A leucine exposed on a strand, with acidic residues nearby, marks the binding site on this DUF4329 domain-containing protein from Rhodobacterales.

The target sequence is: MLKFAKMAVTLTPLFVPVTVTAQSAEELALVKEIFAELNPQSIAENKEYCGYIGLDDDGNLAFSEPTPGDSDSCLADDPVNIQVITTSYHTHAAFSPDYSSELPSGADMEGDEEEGTDGWVATPGGRLWYIDTEDMTTRQICGIGCVPSDPNFVAGDNGIIEQSYSYDELVIKLEE

The starting design, a 63-residue minibinder, is: RDVDGRPFSFRADVDLDEQREILAEVAAEAGDGAPPAEKRRLFARIFSERFEREGRAWYIVVR

This is the structural model for those sequences.
Amino acid sequence: MLKFAKMAVTLTPLFVPVTVTAQSAEELALVKEIFAELNPQSIAENKEYCGYIGLDDDGNLAFSEPTPGDSDSCLADDPVNIQVITTSYHTHAAFSPDYSSELPSGADMEGDEEEGTDGWVATPGGRLWYIDTEDMTTRQICGIGCVPSDPNFVAGDNGIIEQSYSYDELVIKLEE
Amino acid sequence: RDVDGRPFSFRADVDLDEQREILAEVAAEAGDGAPPAEKRRLFARIFSERFEREGRAWYIVVR
């Protein structure tokens, strides 16, 4: 259920807090809109889709046209409509009991780190993950069914999925 | 590193409003019809000069 969050109150003095929160809320709203449309498509086609989020010429948050990948990888095209990239996004295709698709991969976190972005991941179960590359952690923003999910999804097959992982914990989990 | 007109990202303590201010400076200097690559180079220059002048930490990653 719940969650209490990782409530990182800002490390800065009192005069910075609300603006940062509003920016995060604006980006979260966009990414949920993106995945509301994209995750069903990713599931139906069993293909990952990936792209970037950032500001367009008019200063509006926008997302790049999704690039289709394959069932377990995706390499986003250079964005056309974005001047400055804020974060990446991608989906994990359709549910399969043979894959650990309900979590980001180690390669997802490594790829975002190499590009200097944070990242958003939607899973077949409808989870939404955030990858923080400054401290190399990932956390569920919201759980199963948060964005549209695969009708074939079955929860619980491979144990407990935690609310968050460090990179090292994630790699260990994925090797189970 | 020089962005050479390509898409880039950056790590800095900067919010969307400040990024929007820099976009407005780019538009004023380059004109609305300038190619995207020119606008990106200008953004990176204005951003880095501002942060350097103000002694703020930053770096840029070019795709």

Every structure and every shift in binding here comes from computation, not from measurement. Each trial makes substitutions in the parent sequence, meaning the best binder so far, and is compared with it.

Q: In the binder's first helix, Gln19 and Arg20 rest against target Leu55, and Arg20 also forms a salt bridge with target Glu26 and a hydrogen bond to the Gly59 backbone. What does Gln19→Phe/Arg20→Asn do?

A: Predicted affinity decreases, and the variant cannot be placed reliably on the target. Asparagine is short and neutral, so a lost salt bridge is plausible, though phenylalanine may contribute.

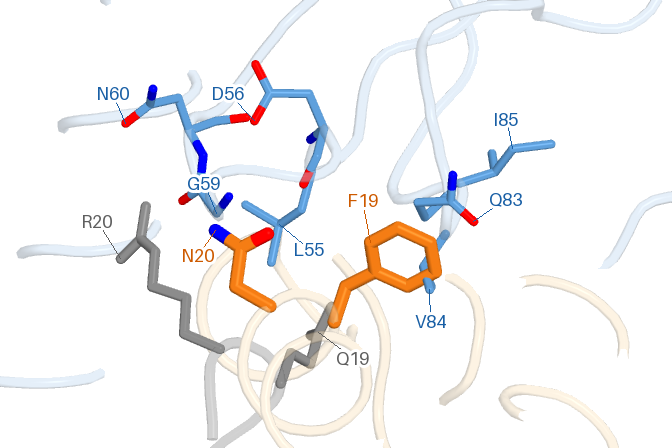
Gln19→Phe/Arg20→Asn on the parent's pose near target Leu55 and Gly59, with old side chains gray, new ones orange and target residues blue. These views use one predicted model apiece and draw its polar contacts as dashes; the text follows the consensus of the predictions, so the two can differ.

Q: Binder Asp15, in a loop, grazes target Thr19 and Gln23. How does Asp15→Arg/Arg20→Lys fare, with a positive charge still opposite target Glu26?

A: It is inferior by the score, and its binding geometry is uncertain. Lysine may not reproduce arginine's hydrogen bonding, but the charge reversal at position 15 could also matter.

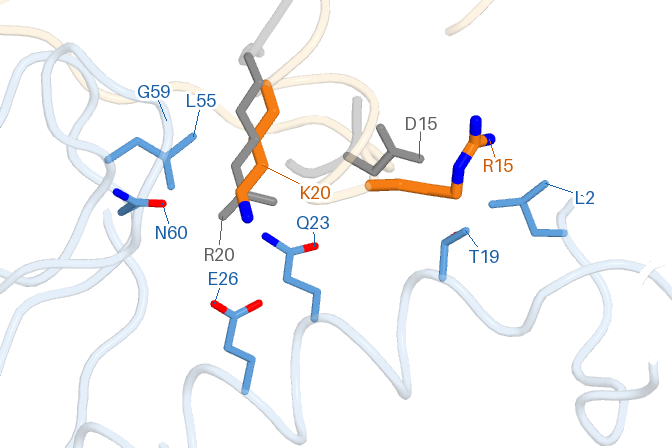
Asp15→Arg/Arg20→Lys beside target Thr19, Gln23 and Glu26.

Q: Phe8, in the binder's first strand, pairs backbone to backbone with target Ile85. What follows from Phe8→Met?

A: Predicted affinity is about the same, and the parent sequence stays. Methionine only brushes Ile85, suggesting that the ring adds little here.

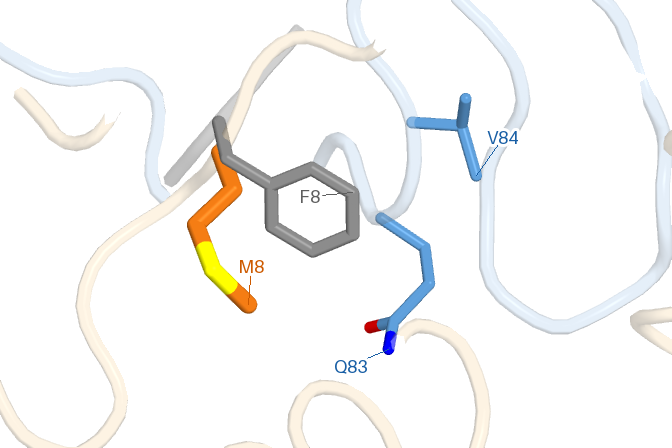
Phe8→Met near target Gln83 and Val84.

Q: What happens when Arg20→Glu alone replaces the partner of target Glu26 and Gly59?

A: This is expected to hurt, and no dependable complex emerges. A carboxylate would probably repel Glu26, and it cannot donate a hydrogen bond to Gly59.

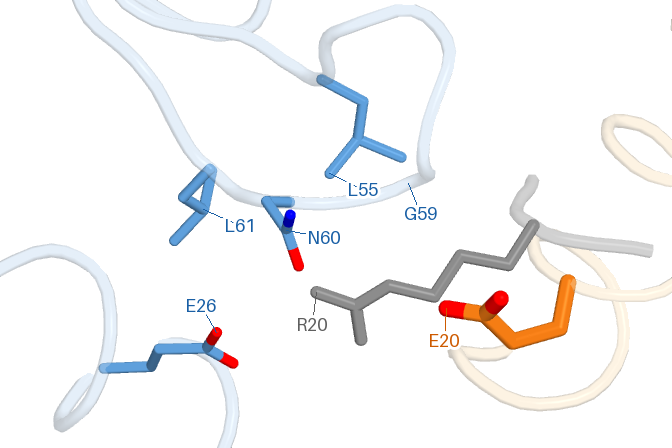
Arg20→Glu on the parent's pose, near target Glu26, Leu55 and Gly59.

Q: Binder Arg11, in the first strand, forms a salt bridge with target Asp118 and a hydrogen bond with Thr133. Arg40, in the second helix, hydrogen-bonds to the backbone of target Ile82. What about Arg11→Pro/Arg40→Ile?

A: Predicted affinity decreases, with the binder's placement unresolved. Neither new side chain can make those polar contacts, and proline may also distort the strand.

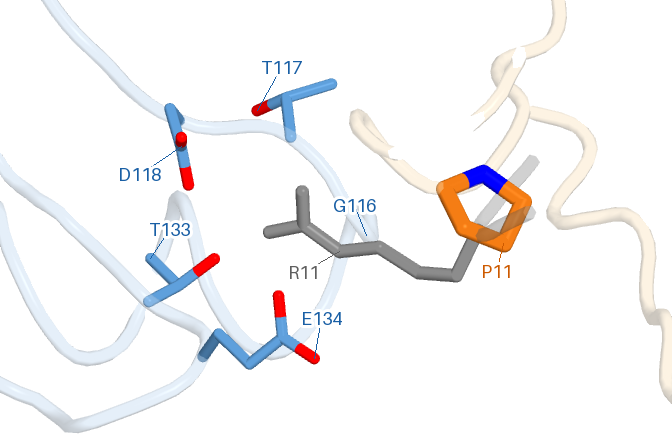
Arg11→Pro on the parent's pose, near target Asp118 and Thr133.

Q: In the binder's loops, Asp15 skims target Thr19 and Gln23, while Ala57 has no lasting target contact. What comes of Asp15→Ser/Ala57→Pro?

A: Predicted affinity increases, and both substitutions enter the parent sequence. Ser15 only grazes Gln23 and Pro57 finds no partner, so the contacts do not explain the gain.

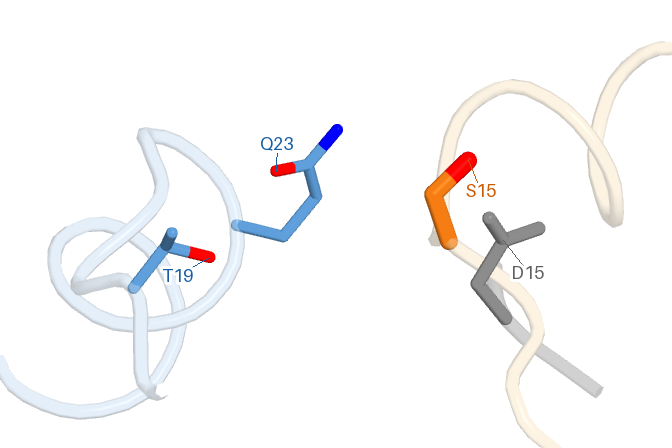
Asp15→Ser beside target Thr19 and Gln23.

Q: Binder Lys39, in the second helix, forms a salt bridge with target Asp57, as Arg20 does with target Glu26. How does Arg20→Lys/Lys39→Leu compare?

A: It is far inferior by the score, with no trustworthy arrangement on the target. Altering one salt bridge while removing another probably weakens the match to this acidic surface.

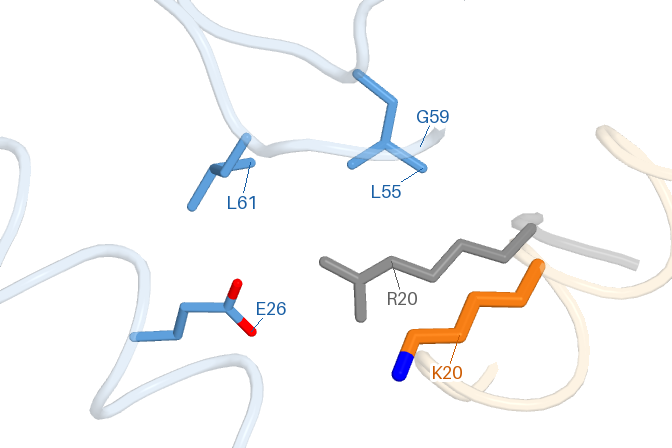
Arg20→Lys on the parent's pose, near target Glu26 and Leu55.

Q: Leu23, in the binder's first helix, lies against target Leu55 and Gln83. What is the effect of Leu23→Val?

A: Predicted affinity increases greatly, giving a new parent sequence. Valine meets target Leu55, Asp57 and Gly59, while binder Lys39 and Phe43 gain packing against target Asp57 and Gln83, respectively. The shorter side chain may let both helices settle closer.

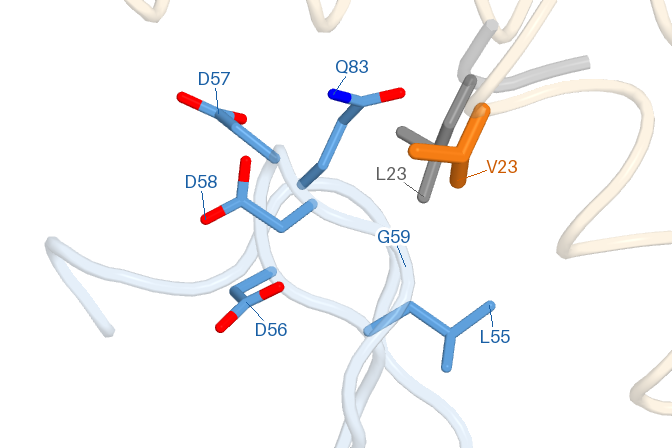
Leu23→Val among target Leu55, Asp57, Gly59 and Gln83.

Q: The binder's terminal Arg63 forms salt bridges with target Asp78 and Glu115, and hydrogen bonds with Tyr52 and the Ala76 backbone. Binder Phe8 contacts target Val84 and Ile85. Where does Phe8→Tyr/Arg63→Gly lead?

A: The pair is expected to hurt. The binder shifts, Gly63 holds no steady contact, and Tyr8 only skims Val84 and Ile85. Losing arginine's polar network is the likelier cause, though it is not isolated.

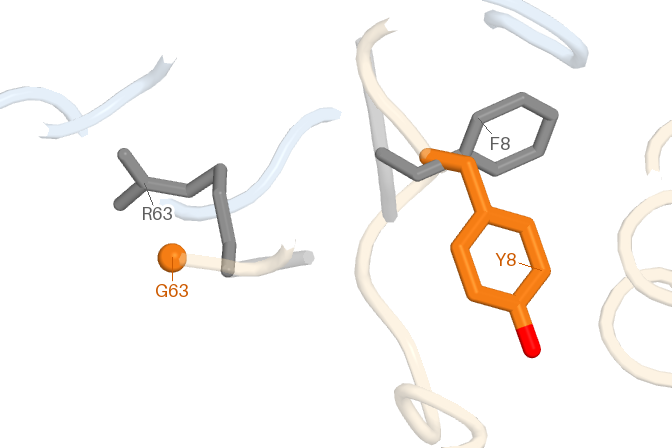
Phe8→Tyr/Arg63→Gly, with the parent binder laid onto the new pose.

Q: Binder Lys39 lies along target Asp57 and pairs with its charge, while Val62, in the second strand, has no regular partner. What does Lys39→Arg/Val62→Glu bring?

A: Predicted affinity decreases. Arg39 touches Asp57 without the salt bridge, and binder Arg63 loses its bond to target Ala76. Arginine's geometry may suit Asp57 less well, or Glu62 may disturb its neighbour.

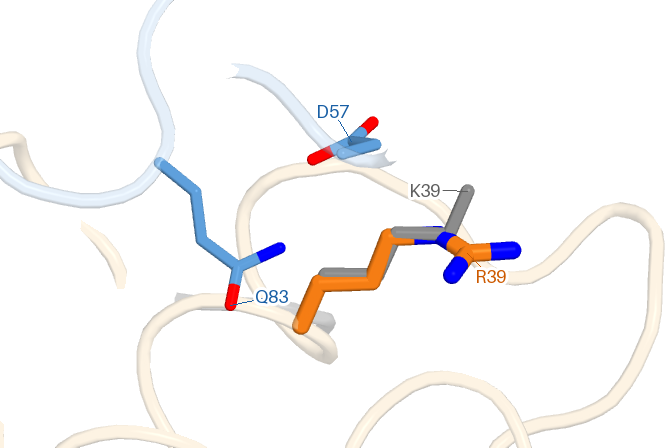
Lys39→Arg beside target Asp57 and Gln83.

Q: Ala12, in the binder's first strand, just reaches target Glu134, and Val23 sits against target Leu55, Asp57 and Gly59. How does Ala12→Thr/Val23→Met turn out?

A: By the score, it is far inferior. Both positions keep their partners, but binder Pro7, Leu16 and Arg20 each lose some packing. The longer methionine may push the helix outward, consistent with valine's advantage over leucine, although threonine could share responsibility.

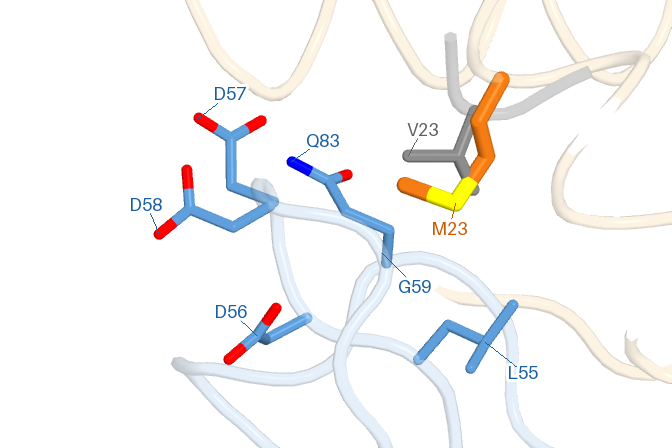
Val23→Met among target Leu55, Asp57 and Gly59.

Q: Binder Asp13 occupies a loop without any persistent target contact. What does the charge reversal Asp13→Lys do?

A: Predicted affinity decreases sharply. Lysine bonds with target Asp118 and Thr133, the partners of Arg11 in the parent, and the binder moves, pulling Pro7 off target Asp78 and Pro79. The new salt bridge seems to draw the strand into a poorer alignment.

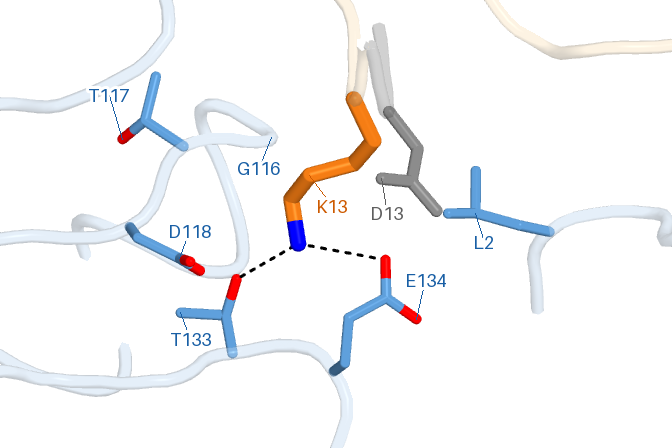
Asp13→Lys near target Asp118 and Thr133, with the parent binder laid onto the new pose.

Q: Leu16, in the binder's first helix, nestles among target Gln23, Leu55 and Leu61. What about Leu16→Gly?

A: It is expected to hurt. Glycine makes a backbone hydrogen bond to Gln23, but the side-chain packing disappears and binder Arg20 leaves Leu55. Lost hydrophobic burial and a more flexible helix are likely reasons.

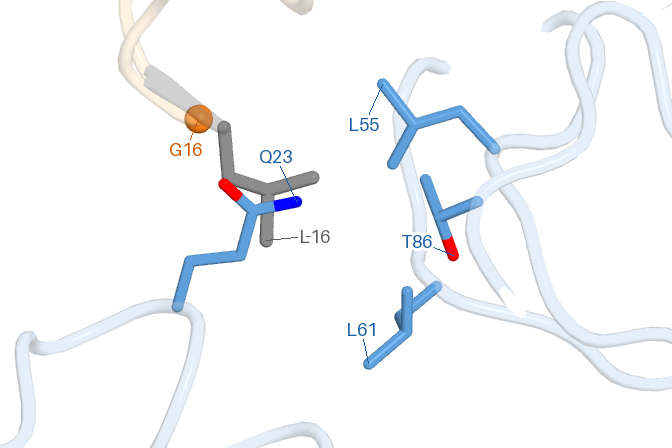
Leu16→Gly beside target Gln23, Leu55 and Leu61.

Q: Binder Phe10, in the first strand, leans on target Val84, while Pro36, in the second helix, has no stable contact. What results from Phe10→Val/Pro36→Leu?

A: The variant is far superior by the score and becomes the parent sequence. Leu36 lies against target Val80 and Gln83, binder Lys39 also reaches Gln83, and Val10 makes only light contact. The added packing plausibly outweighs binder Asp17 approaching the like-charged target Glu26, but neither substitution is tested alone.

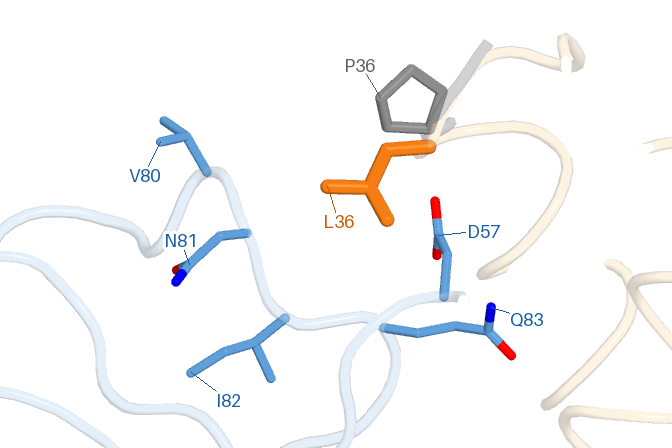
Pro36→Leu near target Val80 and Gln83.

Q: Binder Arg6, in a loop, has no consistent partner, whereas Arg20 engages target Glu26, Leu55 and Gly59. How does Arg6→Asn/Arg20→Ile fare?

A: Predicted affinity decreases steeply, leaving the bound arrangement in doubt. Isoleucine cannot supply Arg20's polar bonds, a probable cause given that every variant lacking this arginine falls behind.

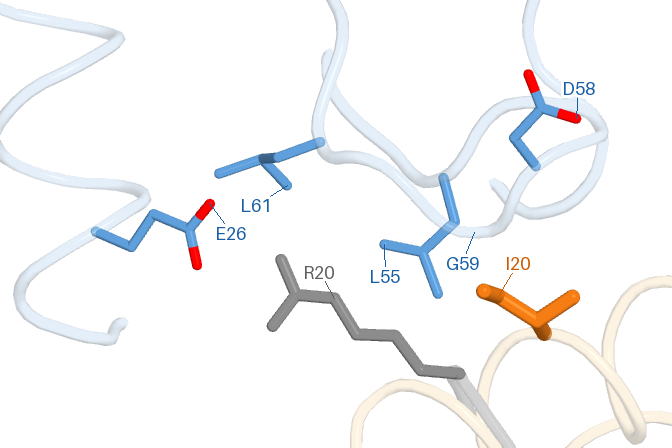
Arg20→Ile near target Glu26, Leu55 and Gly59.

Q: Binder Arg40 now hydrogen-bonds to the backbones of target Pro79 and Ile82 and rests on Gln83. What does Arg40→Ile do by itself?

A: It is expected to hurt badly, and the binder has no reliable placement. Those backbone carbonyls apparently need a long hydrogen-bond donor, which isoleucine cannot provide.

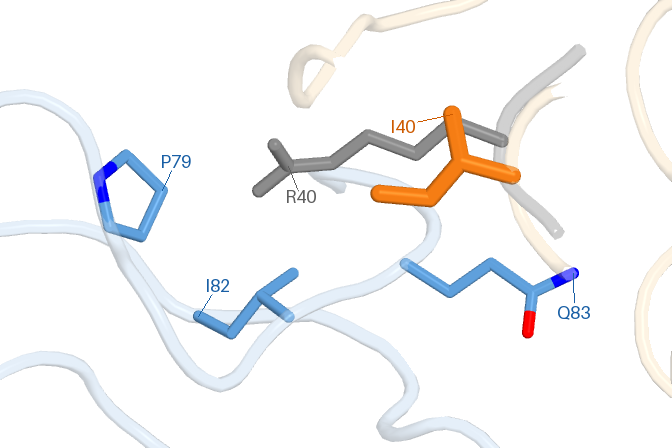
Arg40→Ile beside target Pro79, Ile82 and Gln83.

Q: Phe43, in the binder's second helix, covers target Gln83 and Val84. What happens with Phe43→Tyr?

A: Predicted affinity is essentially unchanged, so the parent sequence keeps phenylalanine. Tyrosine covers the same residues, suggesting that the ring does the work and the hydroxyl is tolerated.

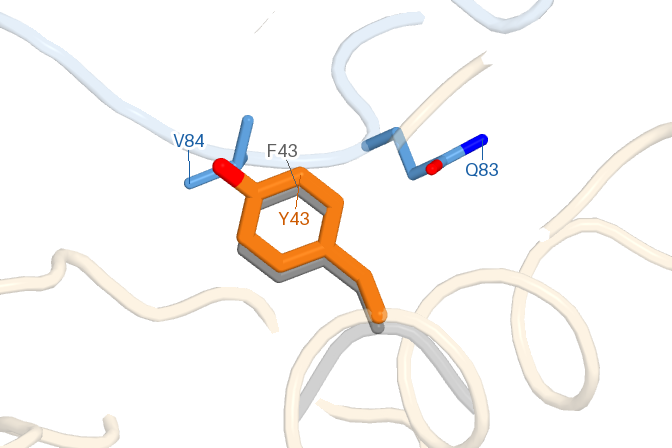
Phe43→Tyr against target Gln83 and Val84.

Q: Binder Pro7, in a loop, fits against target Asp78 and Pro79. How does Pro7→Tyr compare?

A: It is far inferior by the score. Tyrosine keeps both partners and adds target Ile85 and a hydrogen bond to Tyr52, but binder Arg63 loses its packing against Tyr52. The ring may crowd Arg63, or the loop may need proline's rigidity.

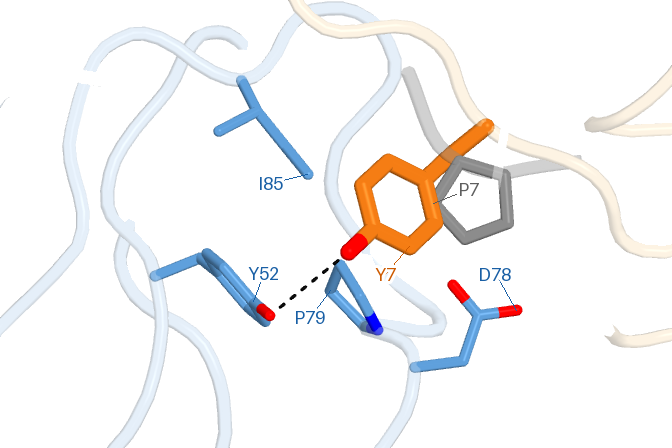
Pro7→Tyr among target Tyr52, Asp78, Pro79 and Ile85.

The best design overall carries Phe10→Val/Asp15→Ser/Leu23→Val/Pro36→Leu/Ala57→Pro, with a confidently modelled interface and predicted affinity far above that of the start.

Its sequence is: RDVDGRPFSVRADVSLDEQREIVAEVAAEAGDGAPLAEKRRLFARIFSERFEREGRPWYIVVR

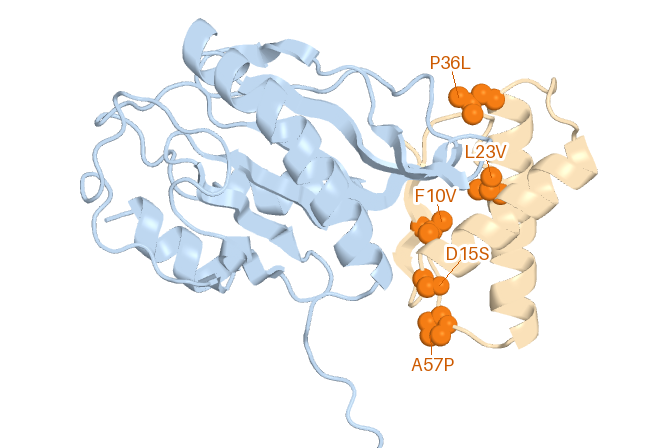
The final complex, with the target pale blue, the binder pale orange and side chains that differ from the start as orange spheres.

Against this acidic target, the predictions favor precisely placed positive side chains. Single substitutions support Arg20, facing target Glu26, and Arg40, reaching the target backbone at Pro79 and Ile82. Paired substitutions suggest keeping Arg11 for target Asp118, Lys39 for target Asp57, and Arg63 for target Asp78 and Glu115.

They also favor hydrophobic side chains of a fitting size: leucine at binder position 16 and compact valine at 23 around target Leu55, proline at 7, either tested aromatic ring at 43, and leucine at 36 together with valine at 10. Position 8, whose backbone pairs with target Ile85, tolerates methionine as well as phenylalanine.

The predictions argue against an acid at binder position 20, glycine at 16, longer side chains at 23, tyrosine at 7 and lysine at 13. Those last two show that a new contact can come with lower predicted affinity when existing contacts are displaced.